The starting design is a 94-residue minibinder against a gammaproteobacterial (S)-ureidoglycine aminohydrolase cupin domain-containing protein. Its second strand pairs with a target strand, while its second helix and the following loop lie across an aromatic patch. All structures and binding outcomes here are computed, not measured.

Target: MTKIIQRQASAEEKQQSQQWELWESGDTDRFEYGYDRDVQFVVQSGEAVIHSPTNPPVSVGPGNHVTIRKGVEGRWAISSPITNRYQYI

Starting binder: MSRRLRRRVRRELIRLLRRVVREHPRSRRIEVILRIVIIDDDGEEALRILRIEMKRPSRSARSIRRAARIVLKTIEHVPFSPIVDVEVEIRALD

Predicted complex (target, then binder):
């Protein structure tokens, strides 16, 4: 049972994601949030690890496509400032 | 969130960031705690807690405004839900 899914984004996904909303973490080192809906994003730059009680730690970095399902209690540890393109599912 | 709510939250963030920088000049990191009332998938109000750890801004107005903008963007994007209210607390971590 996997509630955080990380993979390489396809070339089409990378192109399509440029139309999605942009988020930049800036000086944020960590944040915690309980997700109340499904989200997907493509990482453009930066590095982070997403911890949760129900998944092994998930590394995310440039070119990755990530899906986070509703109900995940995410704890992000950001090692390089993130820029990602995200969309609600 | 509404323009009125966003303006109020920005003002409060700037006030609290100035305070933590003044009162804790040796701290390197701060925690911003946000109590966010959202509308969930069922149309019901729900309370969510967003905790952000970040580098303490410098005393300059530019640095403080930048930190507030980062927090506002995170409030608006991480919950992925309509926001009806936000309460803010900021404290030094070290």
């Amino acid at each position: 049972m996997t509630k955080i899914i990380q993979r390489q984004a396809s070339a089409e996904e990378k192109q399509q994601s440029q139309q999605w909303e942009l988020w930049e973490s800036g000086d944020t080192d960590r944040f915690e949030y309980g997700y109340d809906r499904d989200v997907q994003f493509v990482v453009q730059s930066g590095e982070a690890v997403i911890h949760s009680p129900t998944n092994p730690p998930v590394s995310v970095g440039p070119g990755n496509h990530v899906t986070i399902r509703k109900g995940v209690e995410g704890r992000w540890a950001i090692s390089s400032p993130i820029t990602n393109r995200y969309q609600y599912i | 969130m509404s323009r009125r709510l966003r303006r109020r939250v920005r003002r409060e963030l700037i006030r609290l960031l100035r305070r933590v920088v003044r009162e804790h000049p040796r701290s390197r990191r701060i925690e911003v705690i946000l109590r966010i009332v959202i509308i969930d998938d069922d149309g019901e109000e729900a309370l969510r807690i967003l905790r952000i750890e970040m580098k303490r801004p410098s005393r300059s107005a530019r640095s403080i405004r930048r930190a507030a903008r980062i927090v506002l963007k995170t409030i608006e994007h991480v919950p992925f839900s309509p926001i009806v209210d936000v309460e803010v607390e900021i404290r030094a971590l070290d």

Binder R51, E53 and K55 make backbone hydrogen bonds along the target's D27 to E32 stretch. Binder L50, H77 and V78 between them cover target W23, F31, Y33 and Y86, and the loop reaches target D36 and R37. Each step makes a swap in the parent sequence, meaning the best binder so far.

The first step is V78->P. This valine ends the second helix and rests against target F31 and Y33. The variant is a drop, predicted to bind far worse. It gives no reliable pose to read contacts from, but proline lacks a backbone NH and may distort the helix end.

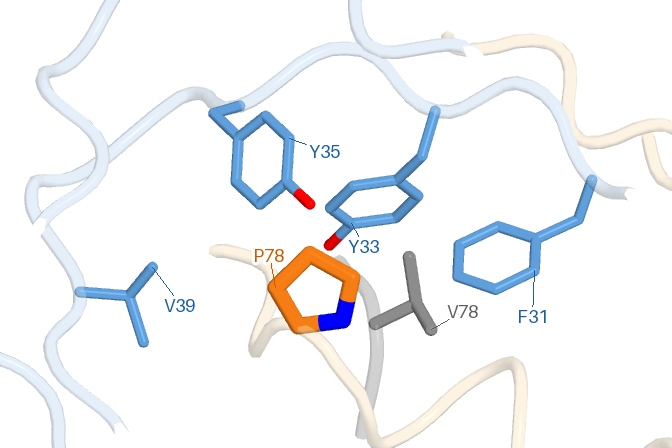
V78->P with target F31, Y33, Y35 and V39, showing the old side chain in gray, the new one in orange and target residues in blue. Each close-up shows one of several predicted models, with close polar atoms joined by dashes; the text follows the consensus of the predictions, so the two can differ.

H77->V replaces a helix histidine lying against target W23 and Y86. The predicted outcome for engagement of the target is a loss. The pose is again uncertain, though a short, branched valine plausibly reaches those rings poorly and is less comfortable in a helix.

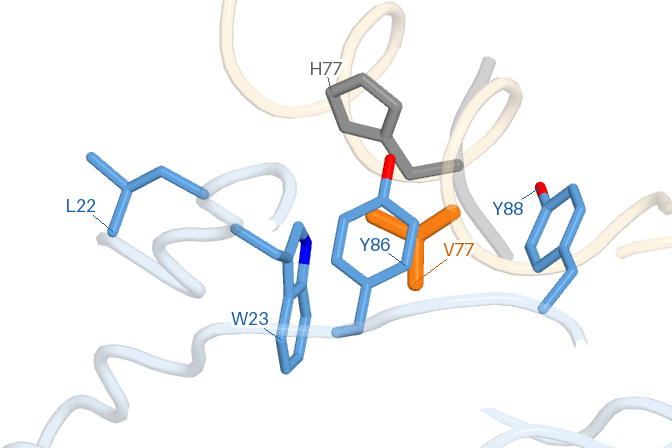
H77->V with target L22, W23, Y86 and Y88.

H77->F changes the same histidine beside target W23 and Y86. This swap strongly favors predicted binding and joins the parent sequence. Phenylalanine keeps those neighbors and also reaches target F31, F41 and W76, while some contacts shift elsewhere. A large nonpolar ring probably fills this aromatic pocket better than polar histidine or small valine.

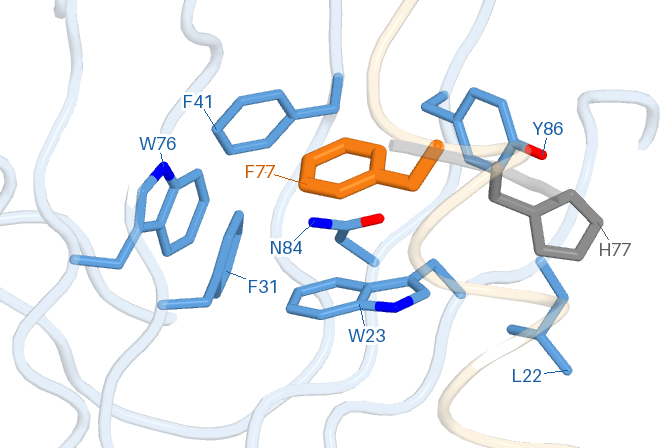
H77->F with target W23, F31, F41, W76 and Y86 among the residues drawn.

R51->Q is on the second strand, where arginine touches target E32 and pairs with its backbone. Here is the call: predicted binding is flat, so the parent sequence stays. Glutamine gives up the packing but keeps the backbone hydrogen bond, which seems to be the part that matters.

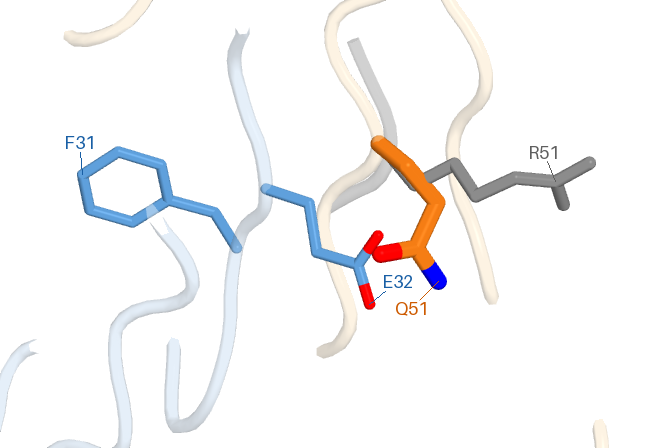
R51->Q with target F31 and E32.

I70->V shortens a helix residue resting on the target loop at S25 and G26. The prediction is no gain, no loss. Valine only grazes that loop, and the salt bridge from binder R66 to target D27 disappears, suggesting that neither contact contributes much.

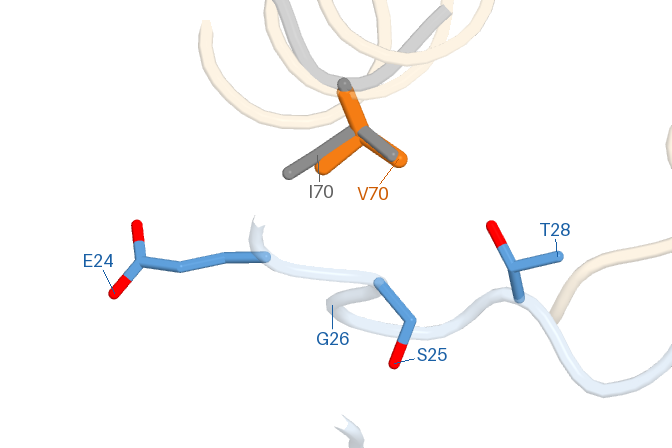
I70->V with target E24, S25, G26 and T28.

I70->N puts a polar group in place of that isoleucine by target S25 and G26. Modelled engagement is essentially unchanged, and I70 stays. Asparagine just brushes target G26 and D27. With both replacements tolerated, this looks like a forgiving edge of the interface.

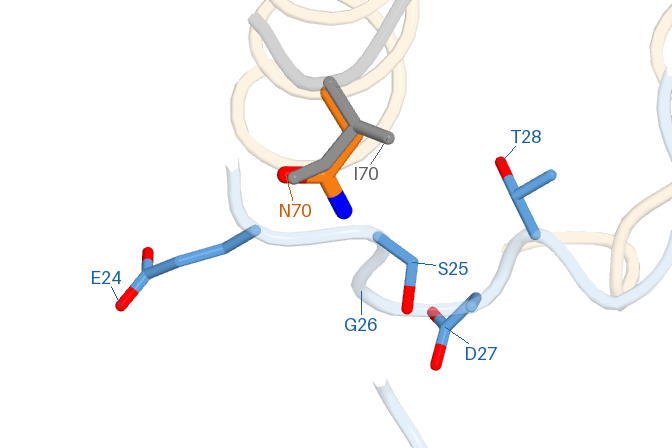
I70->N with target E24, S25, G26, D27 and T28.

F80->G removes a loop side chain that, in the current parent sequence, leans on target Y33. The swap greatly favors computed binding and is carried forward. The glycine backbone hydrogen-bonds to target D36 and R37, binder F77 gains a backbone hydrogen bond to target Y88, and binder P79 settles against Y33. Losing the bulk and gaining flexibility probably lets the loop seat its main chain on the target.

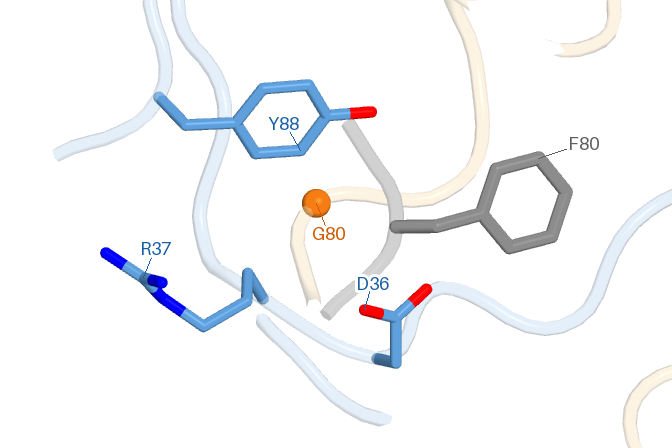
F80->G with target D36, R37 and Y88, the old binder overlaid on the new pose.

R29->F is on the first strand, where arginine forms a salt bridge with target D29 but also sits near the positive target R30. The call is that predicted binding is flat, and the swap is not kept. Phenylalanine hardly meets D29. Removing an attraction and a repulsion together may roughly cancel out.

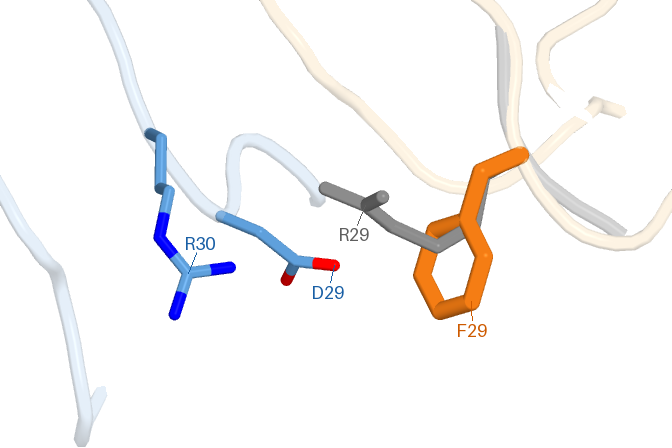
R29->F with target D29 and R30.

I49->A trims a second-strand residue that only skims target E32 and Y33. The variant shows neither gain nor loss in predicted binding and is set aside. Alanine is similarly marginal, near target E32, Y33 and G34, so this side chain probably does little at the interface.

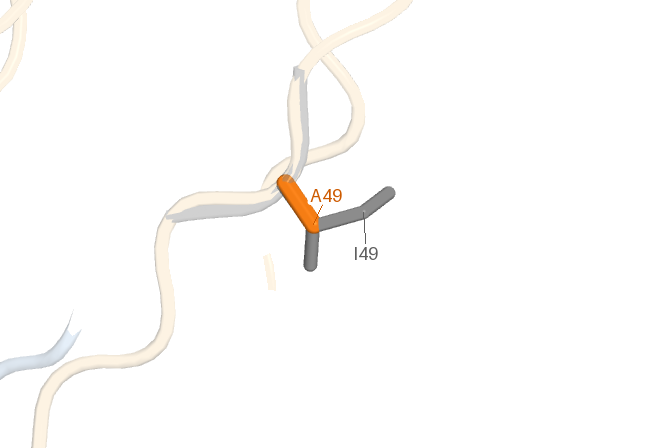
I49->A, with no target residue close enough to be drawn.

V78->E returns to the valine on target F31 and Y33, which now also has a backbone hydrogen bond to target Y88. The computed outcome is a large loss. Glutamate keeps these contacts and even adds a hydrogen bond to target Y35. The likely problem is burying a charge among aromatic rings, a cost that the new bond would not repay.

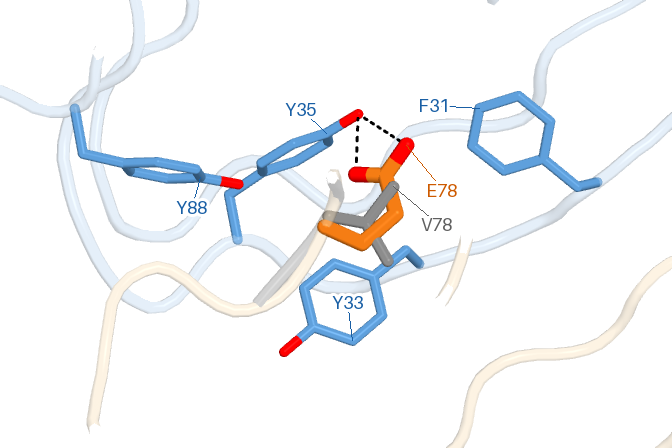
V78->E with target F31, Y33, Y35 and Y88.

V78->P is tried again, now with F77 and G80 in place and the valine contacting target F31, Y33 and Y88. It strongly disfavors predicted binding here too. Proline retains those contacts and reaches target Y35, but binder E76 loses its backbone hydrogen bond to target Y86. That fits a disturbed helix end, which the improved neighbors apparently cannot rescue.

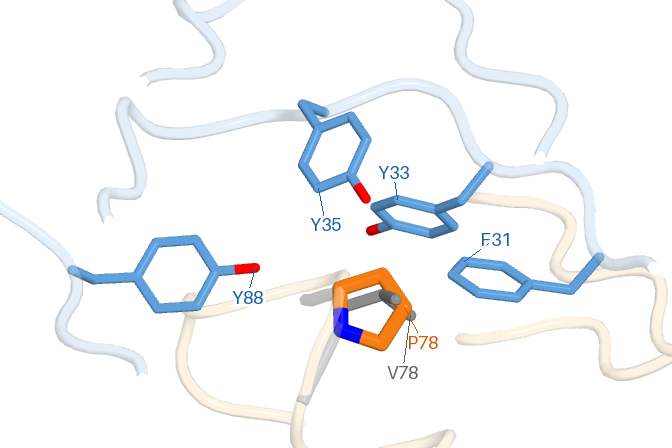
V78->P with target F31, Y33, Y35 and Y88.

T74->S alters the helix threonine that hydrogen-bonds to target W23. Here the call is that expected binding is down. Serine makes the same bond, so the contacts do not explain the loss. Threonine's methyl group may help hold the hydroxyl in position.

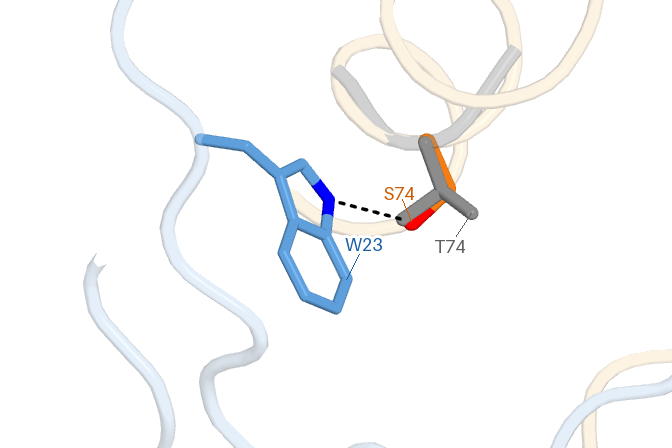
T74->S with target W23.

I52->V shortens a second-strand residue in contact with target T28. The variant is predicted to bind about as well, leaving the parent sequence unchanged. Valine still touches T28 and suits a strand, so the extra carbon appears dispensable.

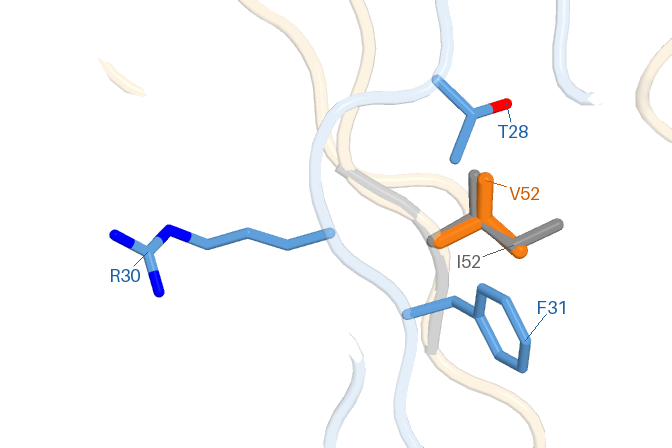
I52->V with target T28, R30 and F31.

I38->V makes the same trim on the first strand, where isoleucine lies against target D36. The outcome for modelled engagement is a loss. Valine scarcely reaches D36, and binder G80 and S81 lose their backbone hydrogen bonds to it, although binder R48 gains a salt bridge there. Isoleucine may hold D36 where the binder loop can use it.

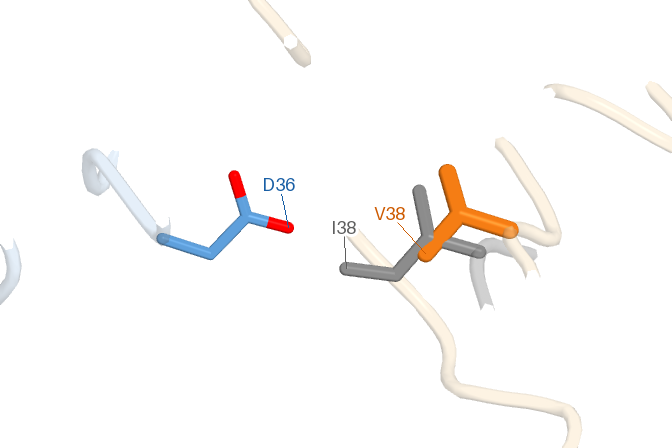
I38->V with target D36.

R48->D reverses the charge of a second-strand residue lying along target Y33. This heavily disfavors predicted binding. Aspartate still touches Y33 and hydrogen-bonds to it, but brings a negative charge close to target D36. Repulsion is the likely cause.

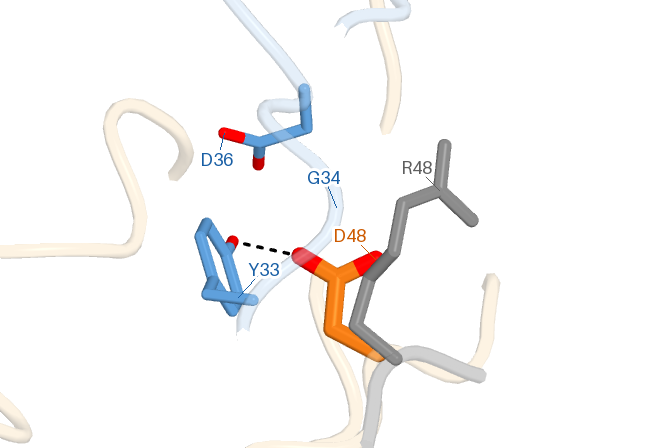
R48->D with target Y33, G34 and D36.

I52->M replaces the isoleucine on target T28 with a longer, more flexible side chain. Computed binding comes out flat, so I52 stays. Methionine touches target F31 as well as T28, but like valine it suggests that the exact nonpolar shape matters little here.

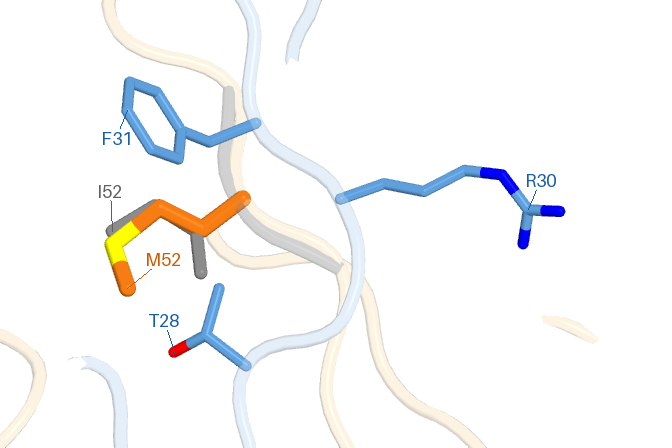
I52->M with target T28, R30 and F31.

P79->V changes the loop proline resting on target Y33. The variant is a keeper, predicted to bind better. Valine holds on to Y33 and adds a backbone hydrogen bond to target Y88. Binder F77 picks up contact with target F31, F41 and N84, while binder E76 loses its bond to target Y86. Replacing proline frees the backbone and supplies an NH, which may help the loop and helix end settle together.

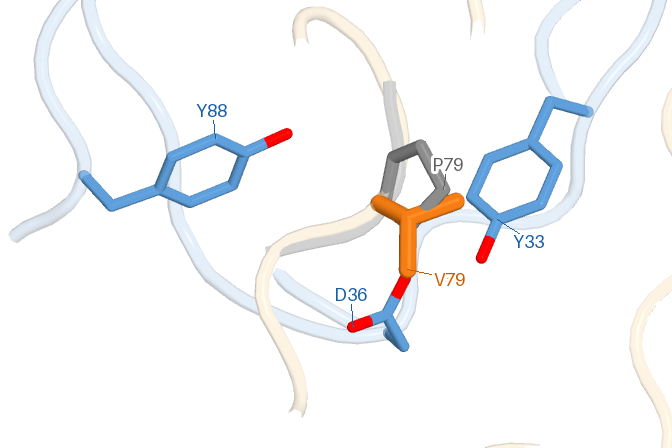
P79->V with target Y33, D36 and Y88.

The best design overall is H77->F + P79->V + F80->G. It has a confidently modelled interface and is predicted to bind far better than the start.

Final binder: MSRRLRRRVRRELIRLLRRVVREHPRSRRIEVILRIVIIDDDGEEALRILRIEMKRPSRSARSIRRAARIVLKTIEFVVGSPIVDVEVEIRALD

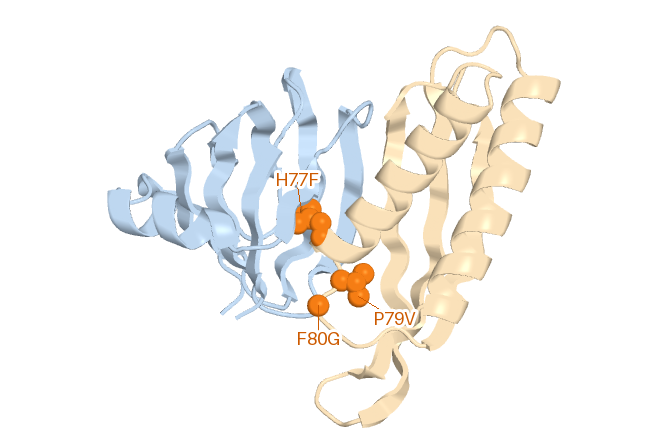
The final complex, with the target pale blue, the binder pale orange and the side chains that differ from the start as orange spheres.

For this target, the predictions favor a binder that pairs its backbone with the D27 to E32 stretch and covers the aromatic patch with nonpolar side chains. On the binder, that means phenylalanine at 77 and valine at 78, supported by threonine at 74. They also favor valine at 79 and glycine at 80, giving a loop whose backbone can reach target Y88 and D36, with isoleucine at 38 and arginine at 48 alongside. Binder positions 29, 49, 51, 52 and 70 tolerate the swaps tried.

The predictions argue against proline or glutamate at binder position 78, a negative charge at 48, a bulky ring at 80, and smaller side chains at 38, 74 or 77.